User: The target is a phosphopantetheine-binding protein from Verrucomicrobiae, or possibly one domain of it.

Target sequence: MTQSLSEVEAVVRPHLKLLSPEDTLTPEQSLGEAGLDSMASIDLLLDLEERFGVTIDDDNLTENSFATLAEIQNLIELSR

The starting design is a 72-residue minibinder: MARRRRRRNREEREELAEQLEDIIESLREQGRDDRSERVIDRLERLLDRLENDPDDEEFLRVLASFLSAVIR

The two are predicted to dock like this:
Amino acid sequence: MTQSLSEVEAVVRPHLKLLSPEDTLTPEQSLGEAGLDSMASIDLLLDLEERFGVTIDDDNLTENSFATLAEIQNLIELSR
Amino acid sequence: MARRRRRRNREEREELAEQLEDIIESLREQGRDDRSERVIDRLERLLDRLENDPDDEEFLRVLASFLSAVIR
Repeated sequence: MTQSLSEVEAVVRPHLKLLSPEDTLTPEQSLGEAGLDSMASIDLLLDLEERFGVTIDDDNLTENSFATLAEIQNLIELSR
Repeated sequence: MARRRRRRNREEREELAEQLEDIIESLREQGRDDRSERVIDRLERLLDRLENDPDDEEFLRVLASFLSAVIR
């Protein structure tokens, strides 16, 4: 079943240090430009696994997996 | 046929492993909180994976993408 982008955003948004709480985050917006760094990305990976009850296999990661909310949504679906 | 890619992968793997080890050591020196321990644990698993699957080109590209952001 496809995860809602708003559910994904709720987990991702606390890791975006350059994004204000009032800013809109679109599915194709660059998370790196919104302040997601590699340390936060690894921490986010752990949070996604816990929140959505999945195990994200390193084999399913791509160089673009954390580029946008849409890519993260796809990663979660692959991990189900 | 794949010999050139294997040599390139070996060199990139060694470079990434060194970078991972440096990051882990830096985090251990900075202190111990729950966030740092979780990051170290994941990084150690990635390093173990890198050492156990030396010819996995996709994993090398994924790891290089993660580390380039940390280095910057």

What is the site like?

Expert: A helical stretch of the target presents S38, S41 and hydrophobic M39, I42, L45 and L46 among acidic D43, D47, E49 and E50. A neighbouring segment, largely loop, includes D58, D59, L61, T62, E63 and F66. All structures and binding outcomes here are computed, not measured, and may be mistaken.

User: The first substitution is V to A at position 62, in the binder's third helix. The starting design has no reliable pose to read contacts from. Does this variant bind more tightly?

Expert: No, it is predicted to bind about as tightly. It cannot be placed reliably either, so the starting design remains the running best.

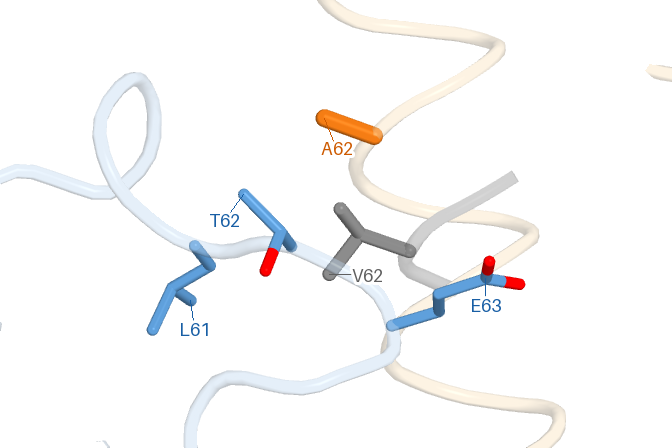
V to A at binder position 62, with the old side chain gray, the new one orange, and target L61, T62 and E63 blue. Dashes in these pictures mark polar contacts in a single prediction; only those that persist from model to model count as bonds in the text.

User: Does R to T at position 49, in the second helix, undermine the running best? The arginine's contacts are likewise unknown.

Expert: No, it improves predicted binding and becomes the running best. A credible pose appears, with binder T49 resting against target D58 and hydrogen bonding to it. A short hydroxyl side chain may fit here better than a long arginine.

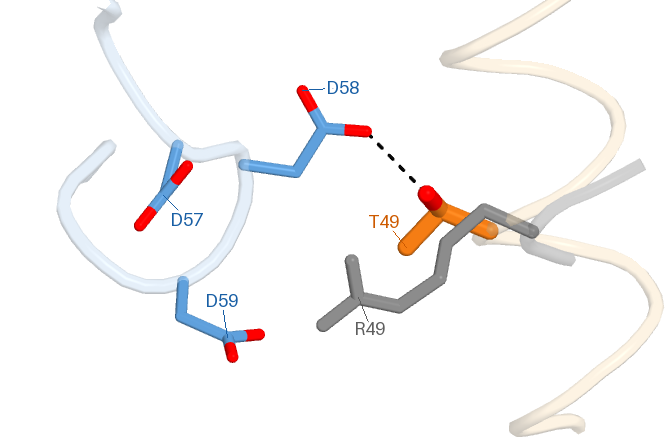
R to T at position 49, with target D57, D58 and D59.

User: Next come L to I at position 43, L to S at 46 and A to L at 69. Binder L43 sits against target I42, binder L46 grazes target I42, D58 and L61, and binder A69, in a loop, meets target D37 and S38. Tighter or looser?

Expert: Much looser, by prediction, and the pose becomes uncertain. Serine may remove useful hydrophobic bulk, or leucine may crowd the loop, but no substitution is isolated.

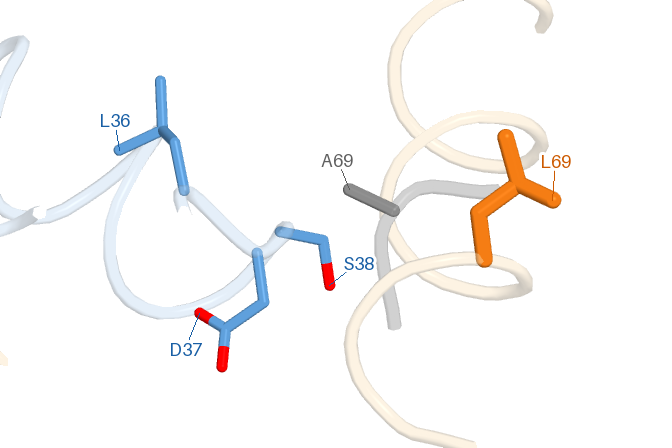
A to L at position 69, overlaid on the earlier pose, with target L36, D37 and S38.

User: Does affinity improve with R to I at position 42, L to I at 43 and A to M at 69? Binder R42 lies against target I42, L45 and L46 and forms a salt bridge with D58. The other two start with the contacts just described.

Expert: No, predicted affinity drops sharply, again without a dependable pose. Losing the salt bridge is a plausible cause, though this variant and the previous one also share isoleucine at 43 and a long side chain at 69.

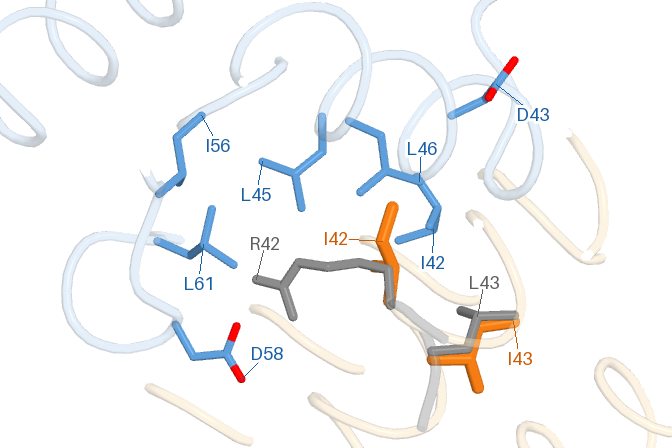
R to I at position 42 and L to I at 43, overlaid on the earlier pose, with target I42, L45, L46 and D58.

User: What about L to F at position 46, S to A at 65 and A to V at 69? Positions 46 and 69 start as before, while binder S65 touches target E63 and hydrogen bonds to its backbone. Help, hindrance or neither?

Expert: A help in the predictions, and all three carry forward. Binder F46 settles against target D58 and L61, suggesting that the ring fills space leucine hardly reaches. Binder A65 still meets target E63 without the hydrogen bond, V69 only brushes target S38, and R42 leaves target I42. The gain belongs to the set.

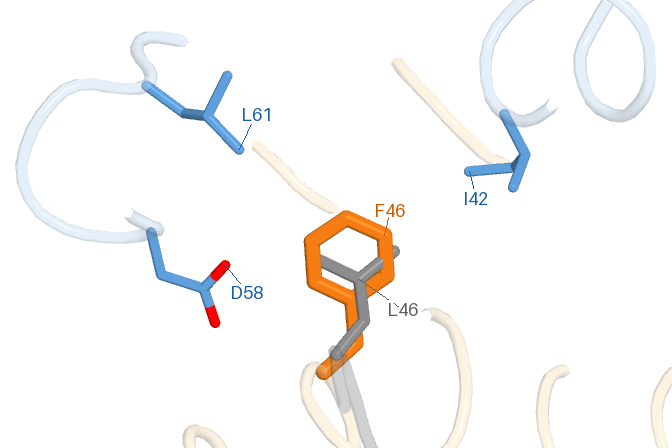
L to F at position 46, with target I42, D58 and L61.

User: Does V to K at position 39 cost any binding? This second-helix valine lightly touches target M39, I42, D43 and L46.

Expert: No cost; predicted binding holds, and the running best is unchanged. The lysine lies against target D43 and L46 and forms a salt bridge with D43. The price of taking water away from the charges may offset their attraction.

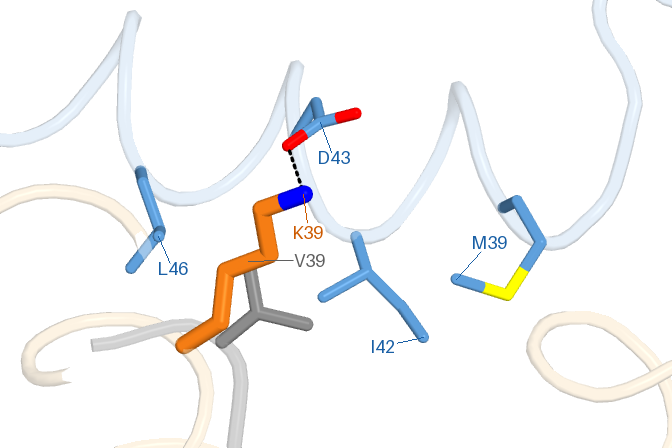
V to K at position 39, with target M39, I42, D43 and L46.

User: Now V to K at position 39 comes with V to A at 62 and F to L at 66. In the third helix, binder V62 contacts target L61 and T62, and binder F66 contacts target S41 and F66. Does this variant bind more tightly?

Expert: Yes, more tightly as modelled, making it the running best. Binder K39 pairs with target D43 and touches I42 and L46, A62 keeps the valine's partners, and L66 adds target I42 to the phenylalanine's. Elsewhere, binder I23 gains target M39 and F46 gains target L45, although binder D56 nears the like charge of target D59. Since the substitutions at 39 and 62 are each neutral in earlier backgrounds, leucine or the combination may let the helices seat better.

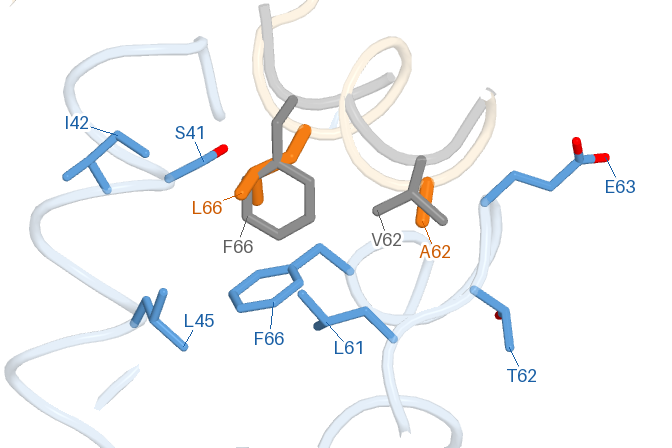
F to L at position 66 and V to A at 62, with target S41, I42, L61, T62 and F66.

User: Do R to I at position 8 and E to K at 58 undermine what the running best does well? Binder R8, in a loop, has no lasting target contact, and E58 skims target L61 and T62.

Expert: No, they are predicted to build on it, and both are kept. Binder K58 hydrogen bonds to the backbone of target D59, I8 finds no steady partner, and R61 loses its packing against target E63. Reversing the charge beside an acidic patch probably helps, though it is not tested alone.

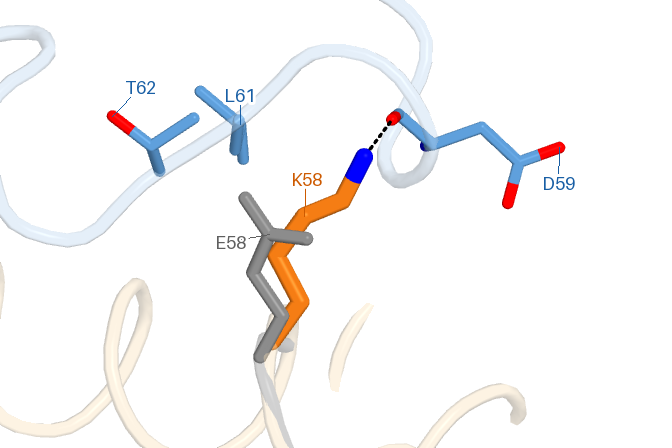
E to K at position 58, with target D59, L61 and T62.

User: Tighter or looser after R to K at position 5, L to F at 27 and A to P at 65? Binder R5 forms a salt bridge with target E63, L27 grazes target M39, and A65 rests on target E63.

Expert: Far looser, the predictions say. Binder F27 reaches target M39 and I42, S26 gains target M39, R42 pairs with target E49, and P65 still meets target E63. However, K5 loses the salt bridge, and packing is lost between binder R42 and target L46 and between binder T49 and target D58. Proline may also distort the third helix, since it cannot donate a backbone hydrogen bond.

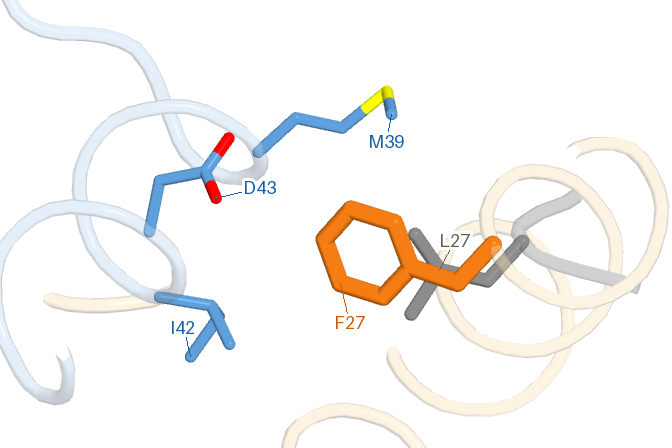
L to F at position 27, with target M39, I42 and D43.

User: Does M to S at position 1 improve affinity? The methionine has no persistent contact with the target.

Expert: Yes, computed affinity improves, and this becomes the running best. Serine has no persistent contact either, so the interface does not explain the gain.

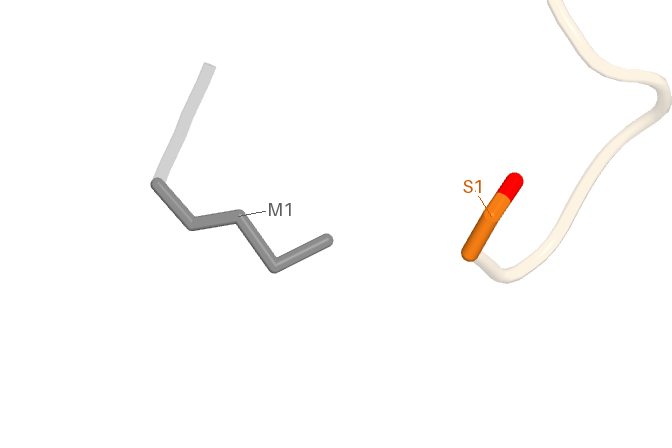
M to S at position 1, with the old binder overlaid on the new pose and no target residue close enough to draw.

User: What is the verdict on I to R at position 23, Q to A at 30 and S to G at 68? In the first helix, binder I23 leans on target M39 and Q30 has no steady partner. Binder S68 brushes target S38.

Expert: Neither help nor hindrance is predicted, so the running best stands. Binder R23 hydrogen bonds to target S38 and its backbone, while contacts at 30 and 68 are unchanged. Binder R42 gains a salt bridge with target E49, but K39 and L66 lose packing on target D43 and S41, respectively. The gains and losses may cancel.

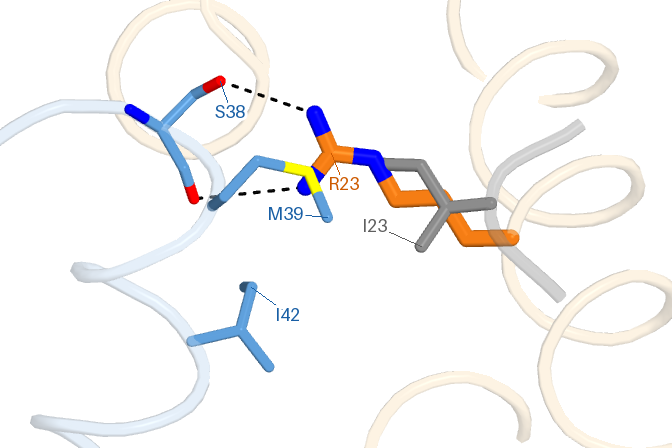
I to R at position 23, with target S38, M39 and I42.

User: Does L to F at position 43 cost anything? The leucine sits against target I42.

Expert: Yes, predicted binding is weakened. Binder F43 keeps target I42 and F46 gains it, but I23 comes off target M39 and K39 loses packing on target I42 and D43. The larger ring may displace its neighbours in this background.

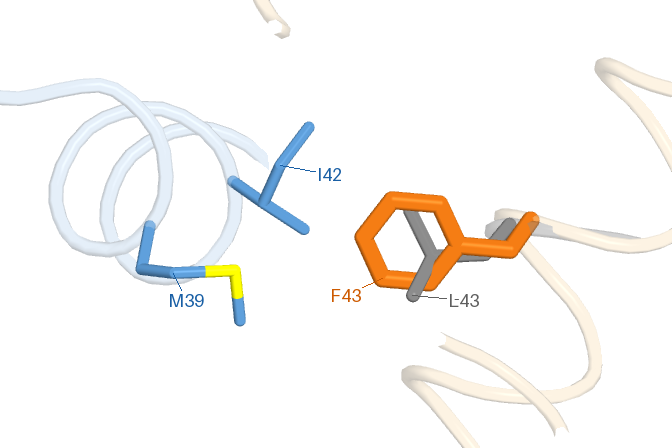
L to F at position 43, with target M39 and I42.

User: Suppose L to F at position 43 comes with I to R at 23 and E to A at 29. Binder L43 and I23 touch target I42 and M39, respectively, and E29 has no stable contact. Is binding tighter than for the running best?

Expert: Yes, it is expected to be tighter, and all three carry forward. Binder R23 hydrogen bonds to target S38, and F43 rests on target I42. Binder R38 gains target L46, while R42 trades target L46 for I42. Perhaps the ring is easier to accommodate once position 23 no longer depends on target M39, though removing a negative charge at 29 could also matter.

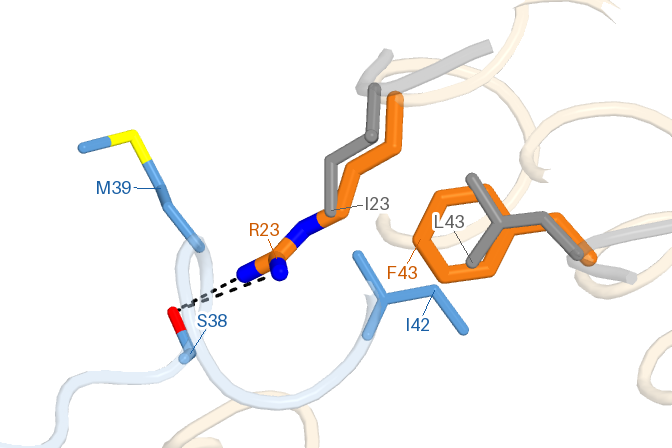
I to R at position 23 and L to F at 43, with target S38, M39 and I42.

User: Do R to M at position 42, L to F at 67 and S to R at 68 undermine that? Binder R42 contacts target I42 and L45, hydrogen bonds to the I56 backbone and pairs with D58. Binder L67 and S68 only skim target S38.

Expert: Yes, they severely undermine predicted binding. Binder M42 touches target L45 and L46 but makes neither polar link, and K39 and L66 lose some packing. Binder F67 reaches target I42, R61 meets target E63, and R68 touches target S38 and bonds to the L36 backbone. These additions apparently cannot make up for the losses.

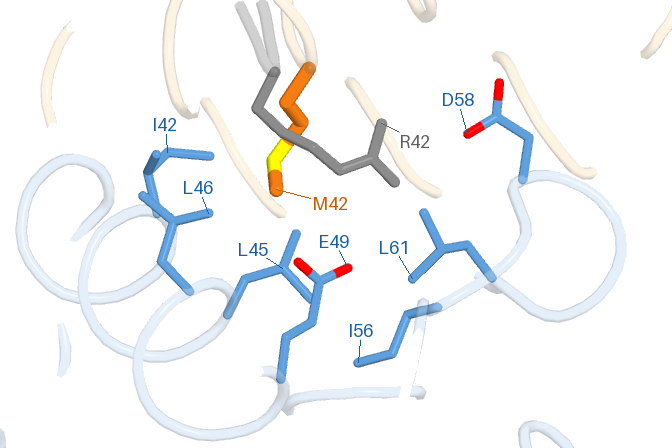
R to M at position 42, with target I42, L45, L46, I56 and D58.

User: Tighter or looser with R to H at position 42, R to E at 61 and A to G at 62? Binder R42 starts with those same contacts, R61 grazes target E63, and A62 sits on target L61 and T62.

Expert: Much looser, as modelled. Binder H42 touches target L45 and hydrogen bonds to E49, but misses I56 and D58. Binder E61 puts a negative charge near target E63, G62 makes only faint contacts, and R23 loses its bond to target S38. A lost salt bridge, repulsion and a more flexible helix could all contribute.

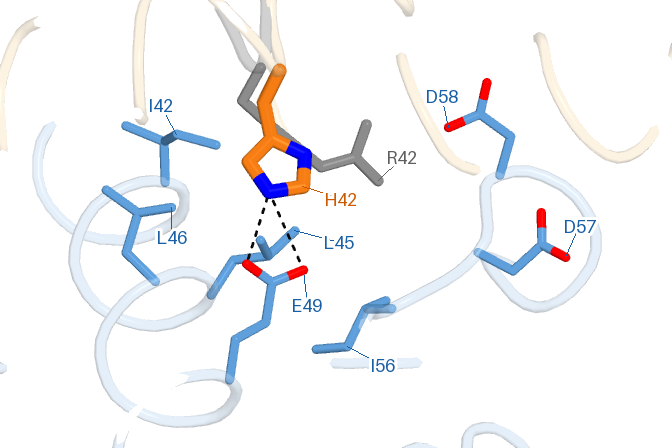
R to H at position 42, with target L45, E49, I56 and D58.

User: Does affinity improve with R to F at position 23, F to K at 46 and L to H at 67? Binder R23 hydrogen bonds to target S38, F46 lies against target D58 and L61, and L67 brushes target S38.

Expert: No, predicted affinity falls steeply, leaving no trustworthy pose. Lysine may be a poor replacement for a ring beside target L61, and phenylalanine cannot make the arginine's hydrogen bond, but the effects cannot be separated.

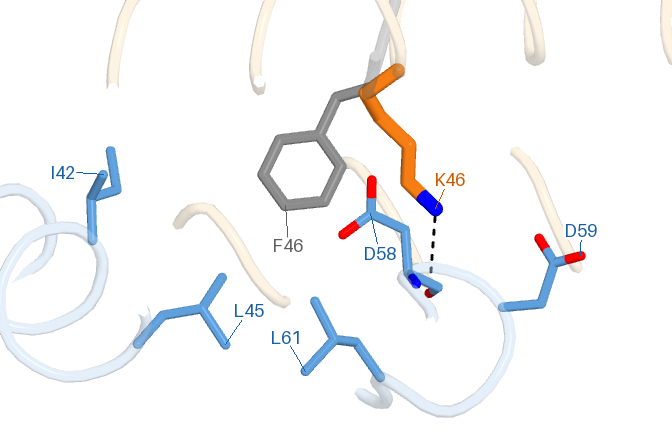
F to K at position 46, with target I42, L45, D58, D59 and L61.

User: Which design is best overall, and what does this target want?

Expert: The best is the variant that brings in R23, A29 and F43 together. It has a confidently modelled interface and is predicted to bind far better than the start.

Its sequence: SARRRRRINREEREELAEQLEDRIESLRAQGRDDRSERKIDRFERFLDTLENDPDDEKFLRALAALLSVVIR

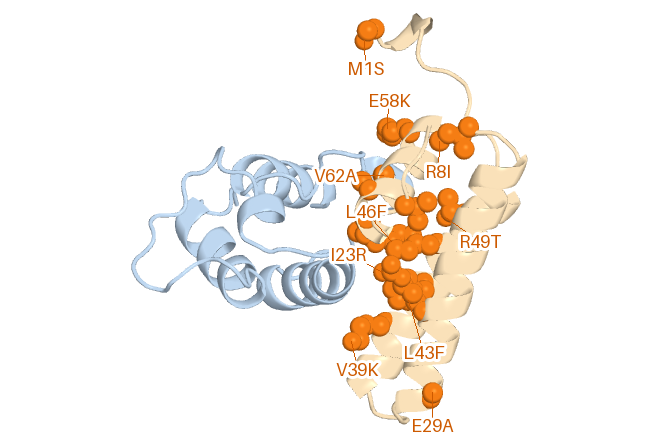
The final complex, with the target pale blue, the binder pale orange and side chains that differ from the start as orange spheres.

The predictions favor positive side chains around a hydrophobic centre. Binder R42 pairs with target D58 and bonds to the I56 backbone, and every variant replacing it fares far worse, though each carries other substitutions. Further salt bridges join binder R35 to target D43 and D47, K39 to target D43, R38 to target E50, and R5 to target E63.

In the centre, they favor binder F46 against target D58 and L61, leucine at 66 against target S41 and F66, and small alanines at 62 and 65. Binder F43 on target I42 is favored only in combination. At the edges, binder R23, T49 and K58 supply hydrogen bonds to target S38, D58 and the D59 backbone, respectively.

On the evidence of combined substitutions, the predictions argue against polar residues at binder position 46, isoleucine at 43, long side chains at 69, proline or glycine within the third helix, and a negative charge facing target E63.